User: The target is a Fido domain-containing protein from the Parcubacteria group: METRFVTIEEALALHATVLQLTKGTLGVRDMNILLGCLERPKTILGGQEMFPTLFLKAAALTETIARNHPFTDGNKRGAHLIGRELLVLNGYELEPEIDEIEKFMLWIVTQKPPIEEIAAWLEKNSKKI

The starting design is a 63-residue minibinder: SKRERRFKRRLAYKKLYYEIAKFFAEEARKRGDKELEEIRTRIAARDARQIERITRILEEIES

Backbone model:
Amino acid sequence: METRFVTIEEALALHATVLQLTKGTLGVRDMNILLGCLERPKTILGGQEMFPTLFLKAAALTETIARNHPFTDGNKRGAHLIGRELLVLNGYELEPEIDEIEKFMLWIVTQKPPIEEIAAWLEKNSKKI
Amino acid sequence: SKRERRFKRRLAYKKLYYEIAKFFAEEARKRGDKELEEIRTRIAARDARQIERITRILEEIES
Repeated sequence: METRFVTIEEALALHATVLQLTKGTLGVRDMNILLGCLERPKTILGGQEMFPTLFLKAAALTETIARNHPFTDGNKRGAHLIGRELLVLNGYELEPEIDEIEKFMLWIVTQKPPIEEIAAWLEKNSKKI
Repeated sequence: SKRERRFKRRLAYKKLYYEIAKFFAEEARKRGDKELEEIRTRIAARDARQIERITRILEEIES
């Protein structure tokens, strides 16, 4: 089964939902950055997928949004939710413990861990639907 | 308390998950994507029950 990716329309709808519920400032800071973030999990180098597993793809998507700030507000929450949506589209539900989401996002942006560690965290905290 | 703050944070995330699942279930329905509509509807229903549970817990913690 081929991977279903998050579209630009889906990413914008997810971000709008976050801001509506948290009363943040709606907006895309840089559309080219956002488009680049959404393309990163699809990266091919030398005929090989850079992110060959679903969880590596979700890790790449989450990391790039969290670190490149395509939105004016809510980039960490947006990154989490958009990365989670990629997993849902492909049959996995990400259900981490309550406090772990913010720690995970902070870890990504401050410690810059290897992508494999991000993917392992996502897989550990996901269940097949 | 720390326990109360933890459940409030969990409630906030479950509400986000719920609204997203509802929105995308409707989008899947409009496209005729029955499999995805069913998956997202099931997720929304579970999120709604978890929201109810956490709400009751928070009401009982306050004393």

Where do they meet?

Expert: Binder helix 1 crosses a largely helical site, with a hydrophobic patch at target L14, V18, L21 and L81 and an acidic edge at E95, D99 and E102. Binder helix 2 lies near target E85, E93 and I129. All structures and outcomes here are computed, not measured.

User: What does R42->V do in helix 2?

Expert: It is predicted to destabilize the complex relative to the parent sequence, meaning the best design so far. Arginine only grazes target I129, and valine has no lasting contact. Binder I43 gains target V88, so the contacts offer little explanation.

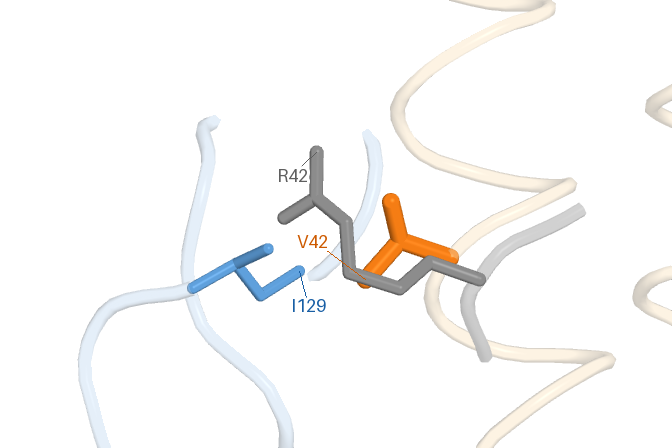
R42->V near target I129, with the old side chain gray, the new one orange and target residues blue. Each close-up shows one of several predicted models, with close polar atoms joined by dashes; the text follows the consensus of the predictions, so the two can differ.

User: And R9->K in helix 1?

Expert: Predicted stability is about the same, so the parent sequence stays. Arginine forms salt bridges with target D99 and E102. Lysine bridges only to E102 but also rests against it, which may compensate.

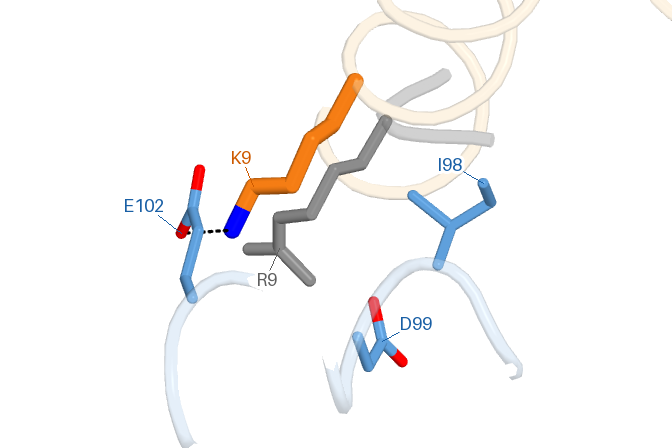
R9->K beside target I98, D99 and E102.

User: What about Y13->F in helix 1 with L36->E in helix 2?

Expert: This candidate is predicted to destabilize the complex. Tyrosine lies against target R77, H80 and I101, whereas phenylalanine, lacking the hydroxyl, merely brushes R77. Binder position 36 skims target R4 and L89 either way, while helix 2 loses packing against I129 and E93. Neither mutation is isolated here.

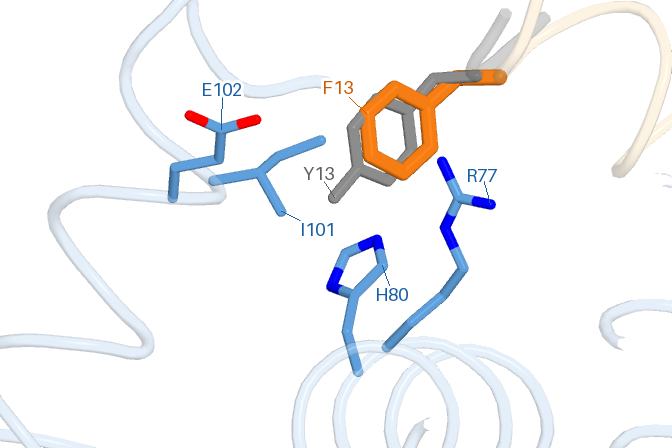
Y13->F among target R77, H80, I101 and E102.

User: How does L16->E fare in helix 1?

Expert: The prediction is a destabilized complex. Leucine contacts target V18 and L21; glutamate keeps L21 and pairs with R77 but loses V18. The salt bridge probably cannot repay the cost of putting a charge on a hydrophobic patch.

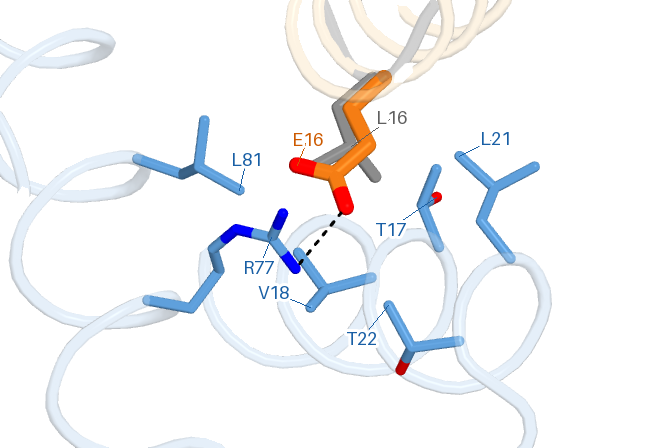
L16->E with target V18, L21 and R77.

User: And L36->I with Q50->M, both in helix 2?

Expert: Together they are predicted to destabilize the complex. Binder position 36 still only skims target R4 and L89, and position 50 has no steady partner before or after. Binder I43 shifts from target E93 to V88 and I129, but no clear cause emerges.

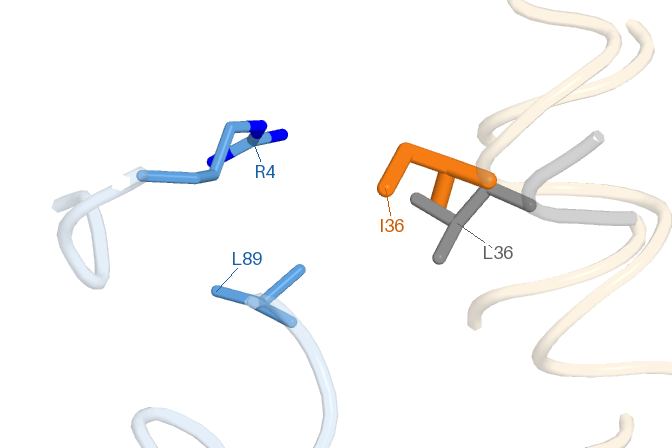
L36->I near target R4 and L89.

User: What about L16->M with I20->T in helix 1?

Expert: This candidate is predicted to stabilize the complex and becomes the parent sequence. Methionine keeps target V18 and L21 and extends to R77 and L81. The smaller threonine keeps target L14 but gives up T17 and L81. Flexible methionine may fill space that isoleucine vacates, though their contributions cannot be separated.

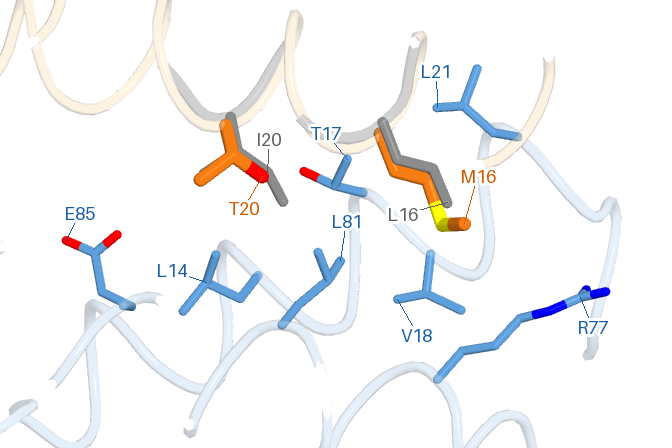
L16->M and I20->T against target L14, T17, V18, L21, R77 and L81.

User: What does K15->L do in helix 1?

Expert: It leaves predicted stability essentially unchanged and is not kept. Both side chains lean on target L21, suggesting that lysine's hydrocarbon stem already supplies what leucine offers.

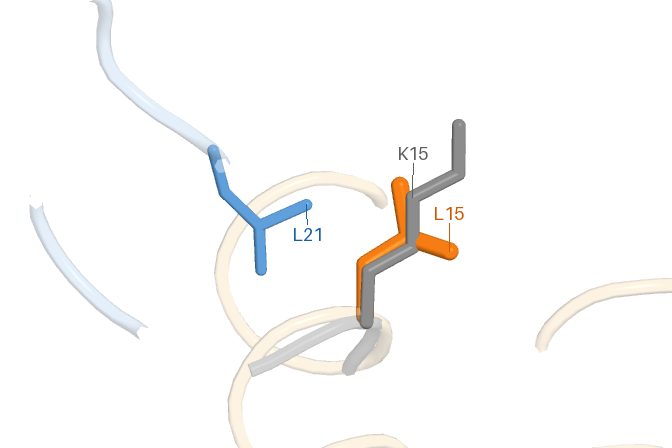
K15->L beside target L21.

User: And K14->L in helix 1 with D33->K in the loop?

Expert: These mutations are predicted to destabilize the complex. Binder K14 pairs with target E95 and rests on I98; leucine loses the salt bridge and hardly reaches I98. Position 33 has no persistent contact in either the parent sequence or this candidate, so the lost bridge is the likelier cause.

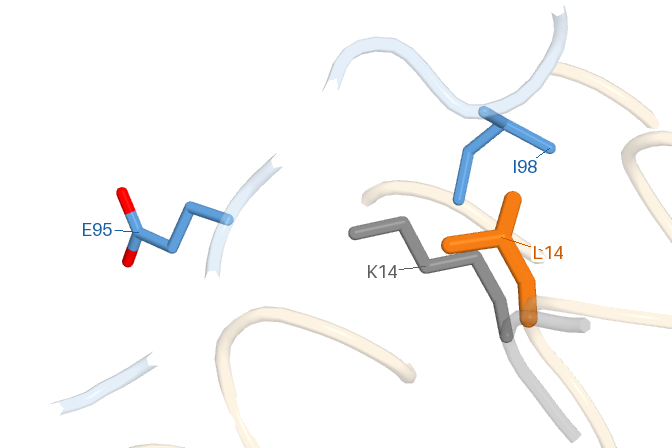
K14->L near target E95 and I98.

User: How about E19->F in helix 1 with L36->E?

Expert: The pair is predicted to stabilize the complex, and both carry forward. Binder position 19 moves from target T17 to L21, a suitable hydrophobic partner for an aromatic ring. Position 36 stays peripheral, grazing target L89 but no longer V88. L36->E also appears in an earlier, unfavorable candidate, which hints at phenylalanine as the contributor without isolating it.

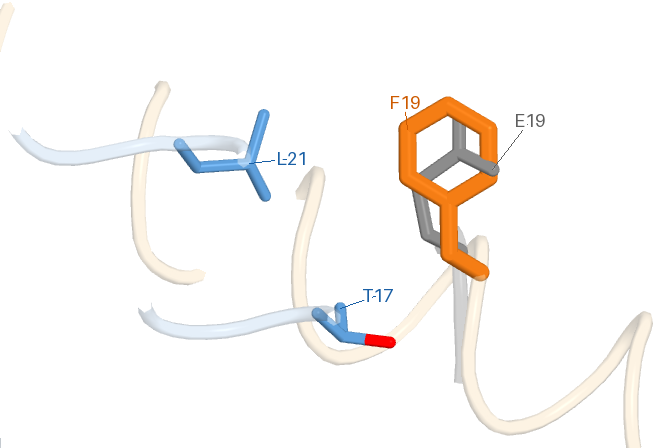
E19->F with target T17 and L21.

User: What happens with T20->R and F24->R in helix 1?

Expert: They are predicted to destabilize the complex severely. Both arginines form salt bridges with target E85, and position 20 retains target L14, but the ring's packing against target E10, L14 and E85 disappears. Losing that cover while crowding positive charges beside leucines probably outweighs the new bridges.

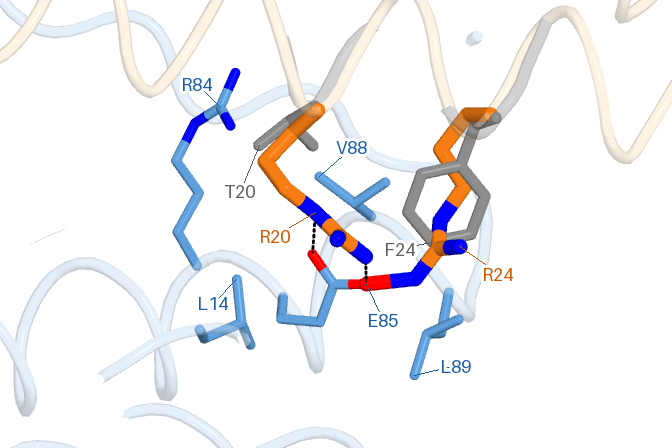
T20->R and F24->R near target L14, E85 and L89, with the old binder laid onto the new pose.

User: And R40->H in helix 2?

Expert: Histidine is predicted to stabilize the complex and joins the parent sequence. A hydrogen bond replaces the salt bridge to target E85, and contact with V88 remains. Binder E36 now pairs with target R4 and rests on L89, while binder I43 reaches V88. The compact ring may let helix 2 settle more snugly.

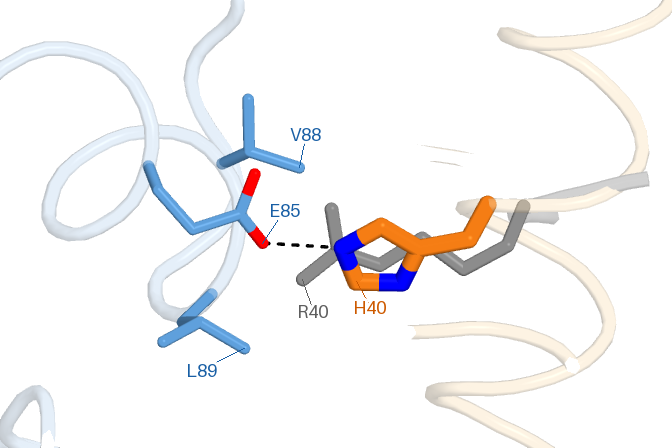
R40->H beside target E85, V88 and L89.

User: What about R9->H in helix 1 with D47->E in helix 2?

Expert: The prediction hardly moves, so neither is kept. Histidine retains target I98 and trades salt bridges with D99 and E102 for packing and a hydrogen bond at E102. Binder position 47 leaves the like-charged target E95 and grazes R84. Gains and losses may cancel.

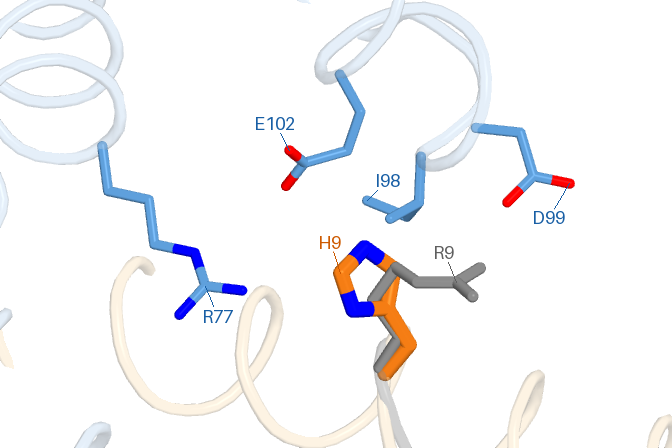
R9->H with target I98, D99 and E102.

User: And R9->Y with K14->R, both in helix 1?

Expert: This candidate is predicted to be about as stable as the parent sequence, which stays. Tyrosine lies against target I98 and E102 without the old salt bridges, while R14 preserves the bridge to target E95. Binder R10 picks up target D99, perhaps covering the loss.

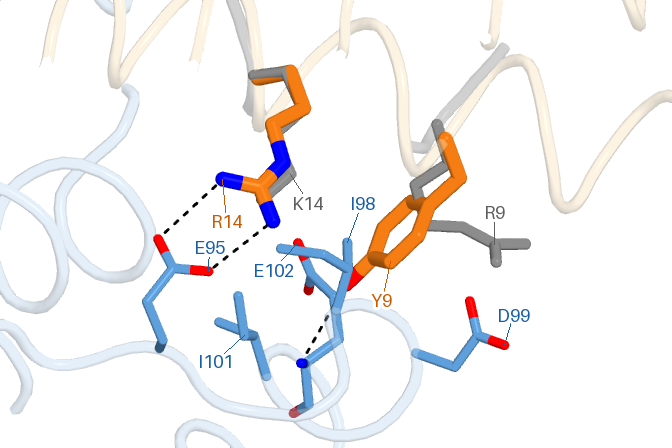
R9->Y and K14->R near target E95, I98, D99 and E102.

User: How does Y13->L fare?

Expert: It is predicted to be roughly neutral, and tyrosine stays. In this parent sequence, Y13 touches target H80, I98, I101 and E102, hydrogen bonding to E102. Leucine keeps only the isoleucines, suggesting that hydrophobic contact supplies much of this position's value.

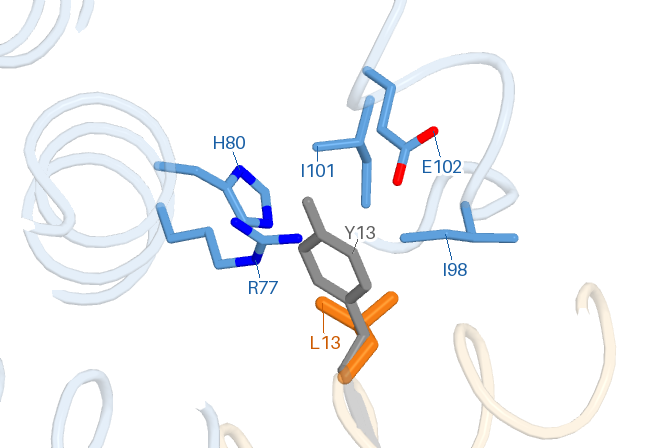
Y13->L among target H80, I98, I101 and E102.

User: What does F24->Y do?

Expert: Little change in stability is predicted, so phenylalanine remains. Either ring covers target E10, L14, E85 and L89. Tyrosine adds a hydrogen bond to E10, which may only repay the cost of displacing water.

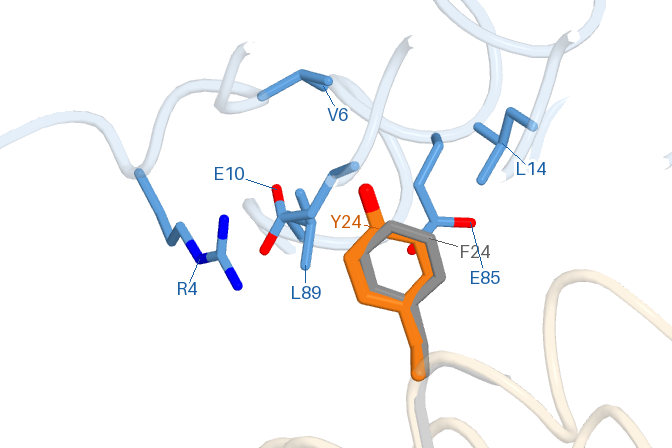
F24->Y against target E10, L14, E85 and L89.

User: And Y17->R in helix 1?

Expert: Predicted stability is similar, and the mutation is not adopted. Tyrosine hydrogen bonds to target H80 and nestles against H80, L81 and R84. Arginine keeps R84, despite their like charges, and pairs with target E93. New links from binder Y13 to target H80 and binder K14 to target E97 may offset the losses.

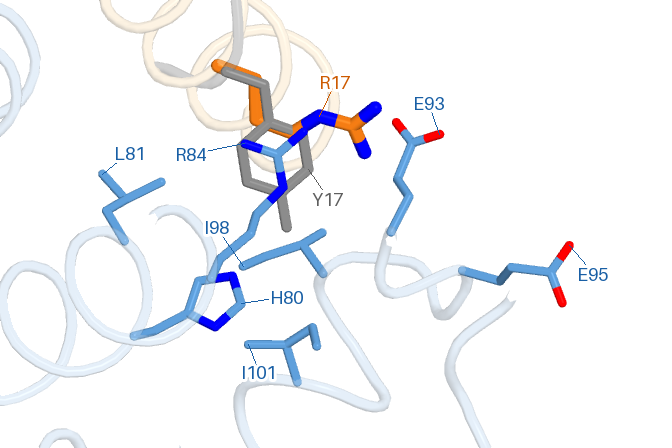
Y17->R near target H80, L81, R84 and E93.

User: Which design is best overall?

Expert: The one carrying L16->M, E19->F, I20->T, L36->E and R40->H, which together are predicted to stabilize the complex greatly over the start: SKRERRFKRRLAYKKMYYFTAKFFAEEARKRGDKEEEEIHTRIAARDARQIERITRILEEIES

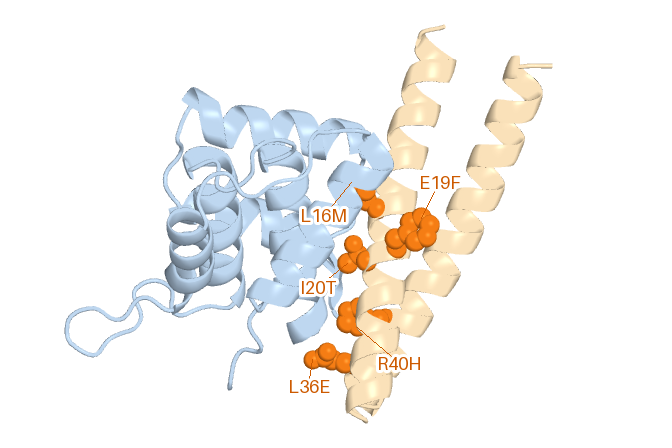
The final complex, with the target pale blue, the binder pale orange and side chains that differ from the start as orange spheres.

User: What does this target want from a binder?

Expert: The predictions favor hydrophobic cover over target L14, V18, L21 and L81: methionine at binder position 16 alongside a small threonine at 20, and aromatic rings at 19 and 24. Binder position 13 suits tyrosine or leucine against target I98 and I101, while 17 accepts tyrosine or arginine beside target R84.

At the acidic edge, they favor a positive residue at binder position 14 facing target E95, whereas position 9 is tolerant. On helix 2, histidine at 40 suits target E85 and V88.

They disfavor glutamate at binder position 16, paired arginines at 20 and 24, and, for unclear reasons, valine at 42. Above all, they argue against trading packing on the hydrophobic patch for salt bridges.